Q: One lysine on this target lies between two helices of the binder, touching a leucine from one and a glutamate from the other. What are the two proteins?

A: The target is mitochondrial Cx9C motif-containing protein 4 from Hypocreomycetidae: MDWRKGQKEDLKVNPPCHPRAFELTDCLTKNGYKEEKCQSVILSLYECCEAFYRSNGESAVSASCPKPDLLRLKLMRLREESCEPASTN

The starting design is a 67-residue minibinder: PFFSKDDEIFLALVALLVRQARSKSELRLVRRNAYEINGPVLERARKNLDRSDFPPEVKRALRIVFQ

Computed backbone of the complex, before any changes:
């Protein structure tokens, strides 16, 4: 029952988040680079990158991660597109 | 081979970010970020992309970055 444990392990590898980036590349290759088929893997990578910057500061660098400004934009879009409002505020 | 596994993963991520971009200003941000993170790999890709085994979709996206 340790699926959350995998995210912590991803931050310990070099470069940080590399296993998520590898799985994303694998998913894209197998699906003809149709990104919509890989949205959960894309989200997993971006969430790992968010945790990476939270733990290491926004000046840190990982080749597996967009820089913070771009990451924030991409995450906002993914969450907005996948989040169908059930209630009106 | 022209690229390590790590280089291929980086370049595939850059290509994804390009394909997701919705404006020229976002493309400029993707380009600047990619060169800041790993400019040497991007230059190697610029020189060797046509001979590489990358899918056409990746090559097209990376050419946008190289201009």
């Amino acid at each position: 029952m340790d699926w959350r444990k995998g995210q912590k392990e991803d931050l310990k590898v070099n470069p940080p988040c590399h296993p998520r980036a590898f799985e994303l590349t694998d998913c894209l290759t197998k699906n003809g680079y149709k990104e919509e088929k890989c949205q959960s893997v894309i989200l997993s990578l971006y969430e790992c990158c968010e945790a990476f910057y939270r733990s290491n500061g926004e000046s840190a660098v990982s080749a597996s991660c967009p820089k913070p400004d771009l990451l924030r934009l991409k995450l906002m879009r993914l969450r907005e597109e996948s989040c169908e409002p059930a209630s009106t505020n | 081979p022209f690229f390590s596994k790590d280089d291929e993963i980086f370049l595939a991520l850059v290509a994804l970010l390009v394909r997701q971009a919705r404006s020229k200003s976002e493309l400029r941000l993707v380009r600047r970020n990619a060169y800041e993170i790993n400019g040497p790999v991007l230059e190697r890709a610029r020189k060797n992309l046509d001979r590489s085994d990358f899918p056409p979709e990746v090559k097209r996206a990376l050419r946008i970055v190289f201009q």

That lysine is target Lys74. Every structure and binding outcome here is computed, not measured.

Q: Each step swaps binder residues in the working design, the best so far. Would Asn33Glu, in helix 2, hurt how this binder sticks?

A: No, likely no real effect. Glutamate keeps the asparagine's contact with target Lys67, adds a hydrogen bond to its backbone and reaches target Leu70. Binder Glu36 loses some contact with Lys67, perhaps offsetting that. Asparagine stays.

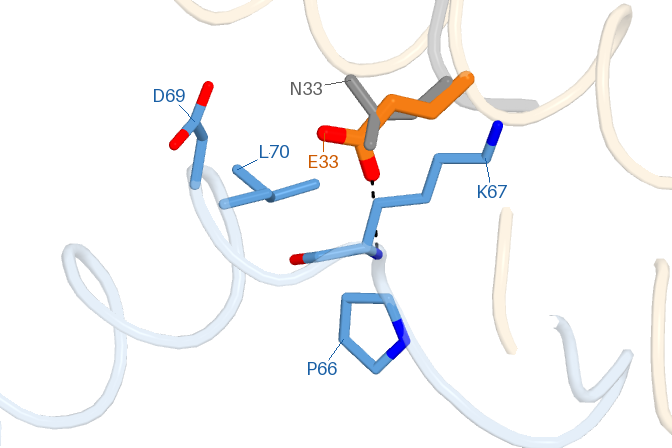
Asn33Glu beside target Lys67, Asp69 and Leu70, with the old side chain gray, the new one orange and target residues blue. These views use one predicted model apiece and draw its polar contacts as dashes; only those that persist from model to model count as bonds in the text.

Q: Would you expect Leu13Thr with Leu16Tyr, in helix 1, to destabilise the complex?

A: Yes, it is likely destabilised. Leu13 rests against target Ser64 and Cys65, whereas the shorter threonine only grazes Ala21 and Thr25. Tyr16 trades target Leu24 for Leu28, and binder Gln20 loses its hydrogen bond to target Tyr46. Looser packing may be the cause, though either swap could be responsible. Both are dropped.

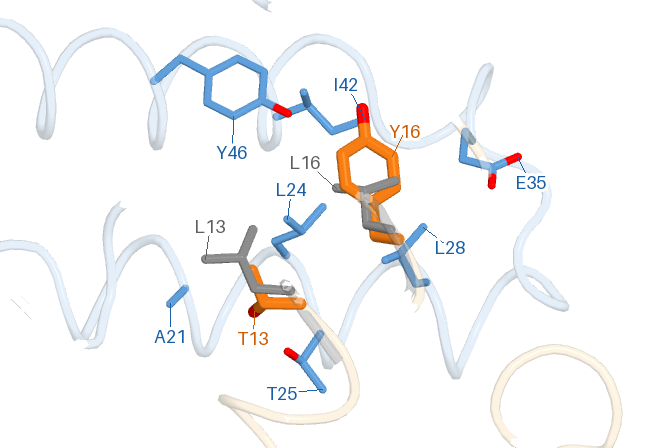
Leu13Thr and Leu16Tyr among target Ala21, Leu24, Thr25 and Leu28.

Q: What's the likely effect of Ala12Met?

A: Likely no real change. Methionine keeps alanine's contact with target Thr25 and extends to Tyr33, but binder Phe10 and Leu16 slip off target Ala63 and Leu24. The extra reach brings no net gain, so alanine stays.

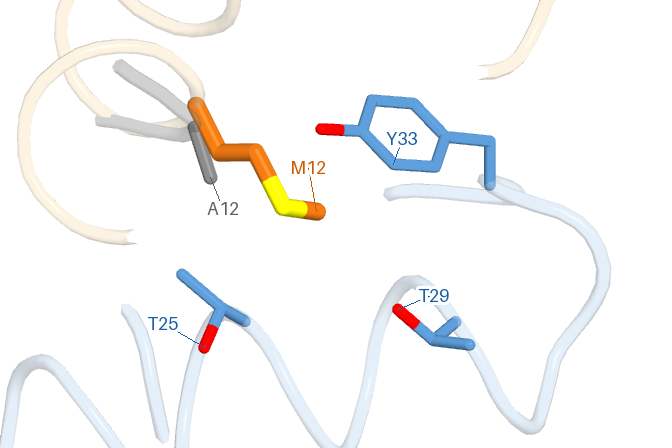
Ala12Met near target Thr25 and Tyr33.

Q: Claim: the Phe10Trp and Leu16Val variant binds better than the working design. Agree or disagree?

A: Disagree; it's predicted to be about equal. Tryptophan still lies against target Ala63 and adds a hydrogen bond to its backbone. The smaller valine keeps target Glu35 but gives up Leu24 and Ile42. Gain and loss may cancel, and neither swap is kept.

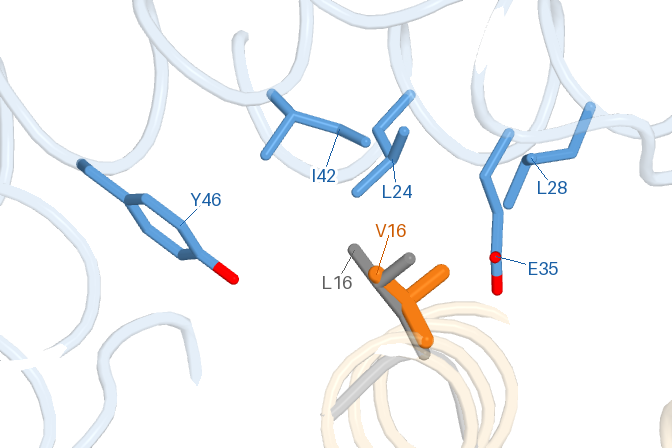
Leu16Val facing target Leu24, Glu35 and Ile42.

Q: Would Leu17Trp hurt binding?

A: No, it should help, actually. Leucine touches target Pro66, Leu70 and Lys74. Tryptophan keeps these, adds Cys65 and gains a backbone hydrogen bond with Lys74. Its broad ring plausibly covers this largely nonpolar patch more fully. Trp17 enters the working design.

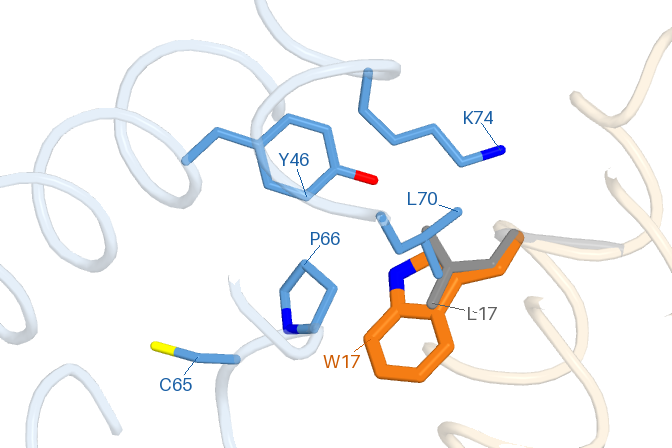
Leu17Trp against target Cys65, Pro66, Leu70 and Lys74.

Q: Would you expect Leu16Met with Ala21Leu to destabilise the complex?

A: No, stability likely stays the same. Flexible methionine adds target Leu24 and Leu28 to leucine's current partners, Glu35 and Ile42. In the binder's loop, Ala21 only brushes target Lys74, and its replacement finds no lasting partner. Binder Gln20 also loses its hydrogen bonds to target Tyr46 and Lys74, possibly cancelling any gain. Both are dropped.

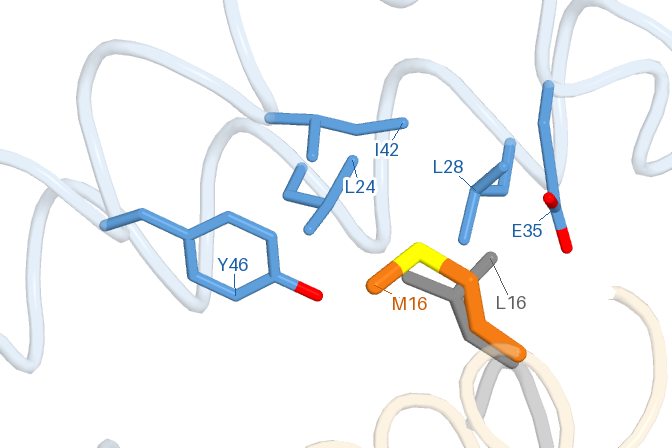
Leu16Met among target Leu24, Leu28, Glu35 and Ile42.

Q: What's the likely effect of Glu26Phe with Glu57Asp?

A: Likely a loss in binding. Glu26, in helix 2, forms salt bridges with target Lys74 and Arg77. Phenylalanine touches both, along with Leu70 and Leu73, but cannot pair with their charges. In helix 4, the shorter Asp57 loses contact with target Tyr33. I suspect the missing salt bridges, though the swaps aren't separated. Both glutamates stay.

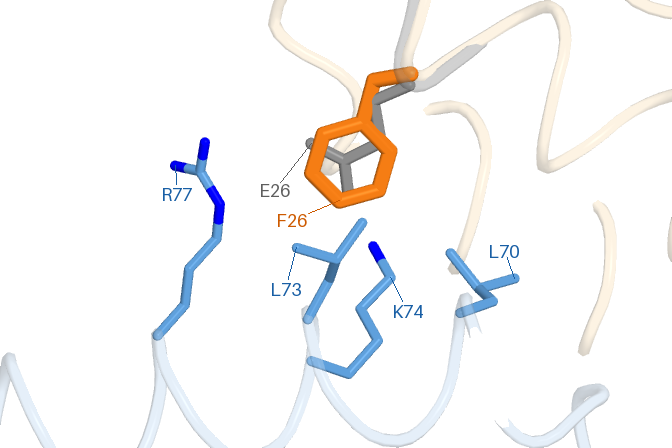
Glu26Phe beside target Leu70, Leu73, Lys74 and Arg77.

Q: Claim: Leu29Lys with Asn33Phe makes a better binder. Agree or disagree?

A: Disagree; it's predicted to bind worse. Lys29 gains a salt bridge to target Asp69 but abandons leucine's contact with Leu70. Binder Asn33 now hydrogen-bonds to target Asp69 and the Lys67 backbone, which a phenylalanine side chain cannot do. Binder Trp17 also leaves Leu70. The new charge pair apparently can't cover these losses, and neither swap stays.

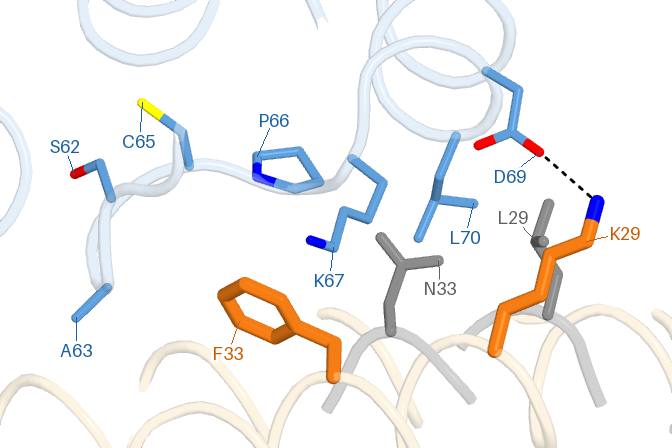
Leu29Lys and Asn33Phe near target Lys67, Asp69 and Leu70.

Q: Would Lys5Tyr with Leu13Phe hurt how the binder sticks?

A: Yes, it's predicted to hurt. Tyrosine touches target Phe22 as lysine does. Phe13 keeps target Ser64 and adds Ala21, Leu24 and Leu45, while binder Ile9 loses target His18. The ring may nudge helix 1 out of place, but the contacts don't clearly explain the result. Both are dropped.

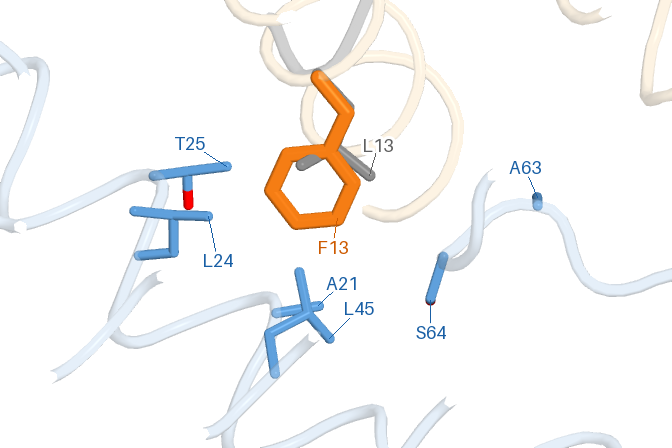
Leu13Phe among target Ala21, Leu24, Leu45 and Ser64.

Q: Would you expect Asp6Thr with Ile9Trp to destabilise the complex?

A: Yes, it is likely destabilised. Threonine loses aspartate's hydrogen bond to target His18. Trp9 spreads to target Pro15, Ala63 and Ser64 but leaves Phe22, which isoleucine touches. The lost bond or the added bulk could be responsible, and the working design is unchanged.

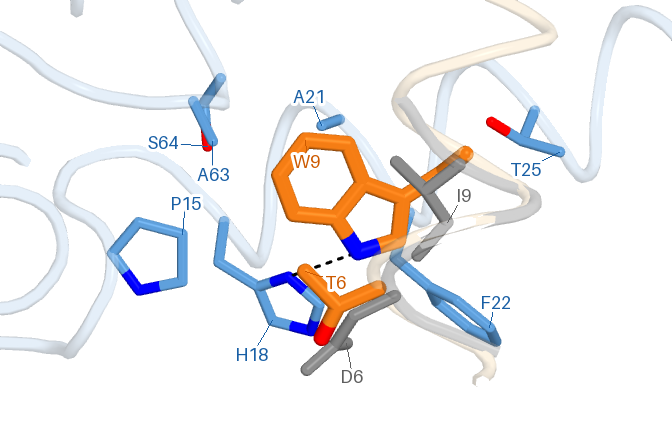
Asp6Thr and Ile9Trp around target Pro15, His18, Phe22 and Ala63.

Q: What's the likely effect of Trp17Tyr?

A: Likely no real change. Tyrosine retains target Pro66, Leu70 and Lys74, though it loses Cys65 and the backbone hydrogen bond. That suggests a large aromatic ring matters more than those particular contacts. Tryptophan stays.

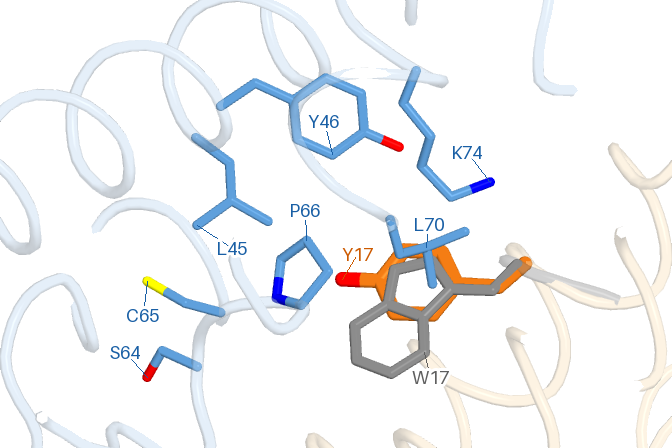
Trp17Tyr against target Cys65, Pro66, Leu70 and Lys74.

Q: Claim: Glu26Leu with Glu36Tyr improves on the working design. Agree or disagree?

A: Disagree; it's predicted to bind far worse. Leu26 keeps target Leu73 but forfeits the salt bridges to Lys74 and Arg77. Tyr36 settles against target Val61 and Lys67, where glutamate only skims the lysine. As with Glu26Phe, removing the acid accompanies a loss, suggesting that its charge matters, though neither step isolates it. Both swaps are dropped.

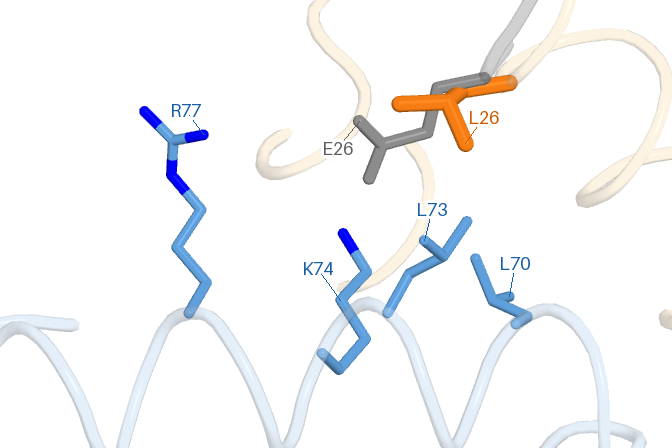
Glu26Leu beside target Leu73, Lys74 and Arg77.

Q: Would Ala12Lys with Gln20Asp hurt binding?

A: No, it should help. Lys12 touches target Thr25 as alanine does. Asp20 exchanges glutamine's hydrogen bonds to target Tyr46 and Lys74 for a salt bridge with Lys74, keeping a backbone hydrogen bond with Arg77. Another acid plausibly suits this positive patch, although Lys12 may contribute. Both join the working design.

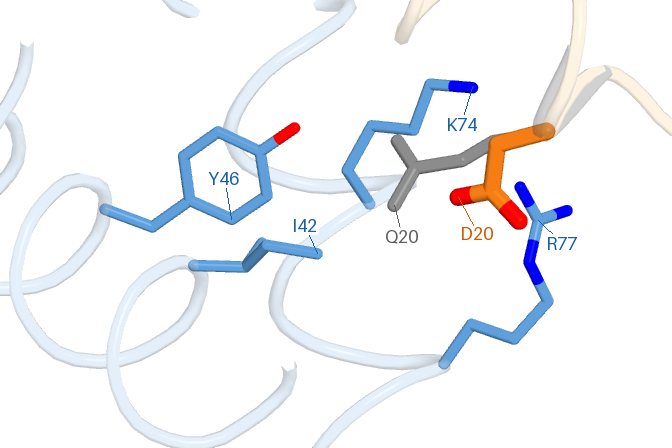
Gln20Asp near target Tyr46, Lys74 and Arg77.

Q: Would you expect Asp6Lys with Ile9Val to destabilise the complex?

A: No, it is likely stabilised. In place of aspartate's hydrogen bond to target His18, the long lysine lies along Pro15 and His18 and bonds to the Asn14 backbone. Valine keeps isoleucine's partners, target His18, Ala21 and Phe22, with less bulk. Binder Phe10 and Leu13 pick up target Ala63 and Leu45, so helix 1 may sit more snugly. The pair shares the credit and is carried forward.

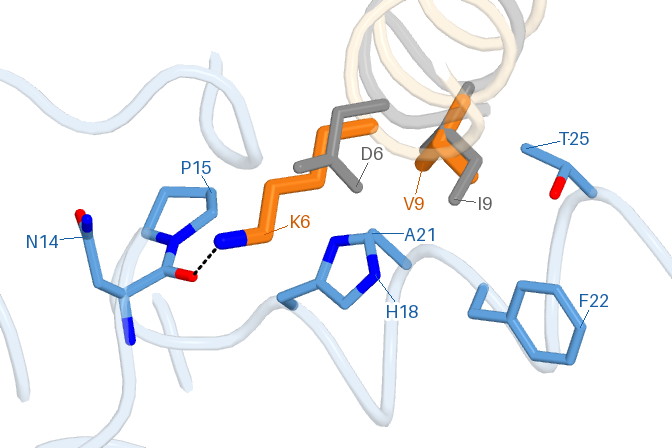
Asp6Lys and Ile9Val beside target Asn14, Pro15, His18, Ala21 and Phe22.

Q: What's the likely effect of Val9Leu with Leu29Lys?

A: Likely a large loss in binding. Leu9 touches the same target residues as valine. Lys29 keeps target Leu70 but loses Asp69, forming no salt bridge this time, and binder Leu13 slips off target Leu45. Lys29 again appears in a losing pair, but these contacts hardly explain so large a drop. Neither swap is kept.

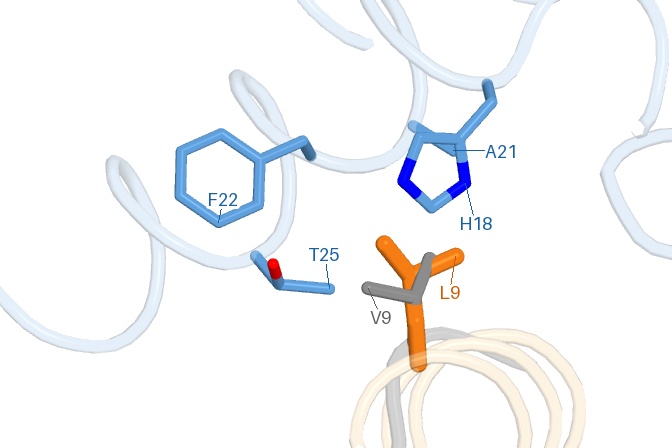
Val9Leu facing target His18, Ala21 and Phe22.

Q: Claim: the Lys6Ser and Asp20Glu variant is a better binder. Agree or disagree?

A: Disagree; it's predicted to bind far worse. Serine loses lysine's hold on target Asn14 and Pro15 and scarcely reaches His18. Glu20 keeps the salt bridge to target Lys74, adds a hydrogen bond to Tyr46 and avoids aspartate's closeness to the like-charged Glu35. That makes Ser6 the likelier cause, though it isn't tried alone. Both are dropped.

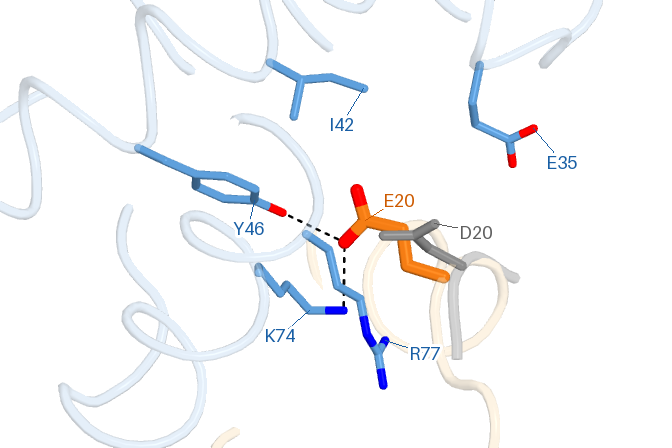
Asp20Glu among target Glu35, Tyr46, Lys74 and Arg77.

Q: Which design is best overall?

A: The one carrying Asp6Lys, Ile9Val, Ala12Lys, Leu17Trp and Gln20Asp, all in helix 1. It has a confidently modelled interface and is predicted to bind far better than the start: PFFSKKDEVFLKLVALWVRDARSKSELRLVRRNAYEINGPVLERARKNLDRSDFPPEVKRALRIVFQ

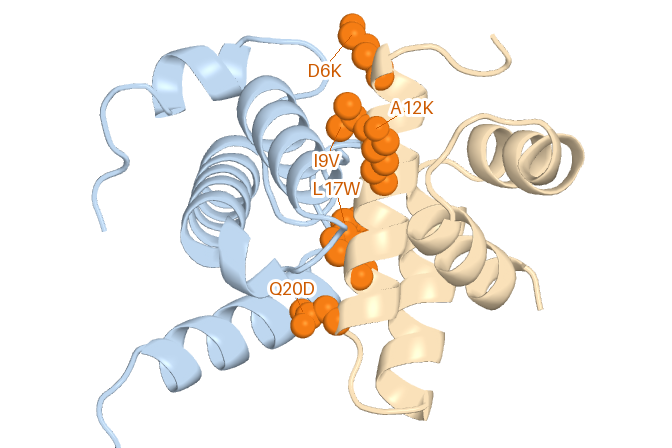
The final complex, with the target pale blue, the binder pale orange and side chains that differ from the start as orange spheres.

Q: So what does this target want from a binder?

A: The predictions favor a large aromatic at binder position 17, over target Pro66 and Leu70, the only gain traced to a single swap. They favor acids at binder positions 20 and 26, facing target Lys74 and Arg77. Near target Pro15, His18 and Phe22, they favor a long lysine at 6 together with a compact valine at 9.

Elsewhere in the binder, they favor keeping Leu13 against target Leu45 and Ser64, Leu29 against Leu70, and a hydrogen-bonding side chain at 33 beside Lys67. Positions 12 and 16 appear more tolerant.

On the evidence of paired swaps, they argue against nonpolar residues at 26, lysine at 29, serine or threonine at 6, leucine or tryptophan at 9, and threonine or phenylalanine at 13. Touching more of the target does not by itself improve predicted binding.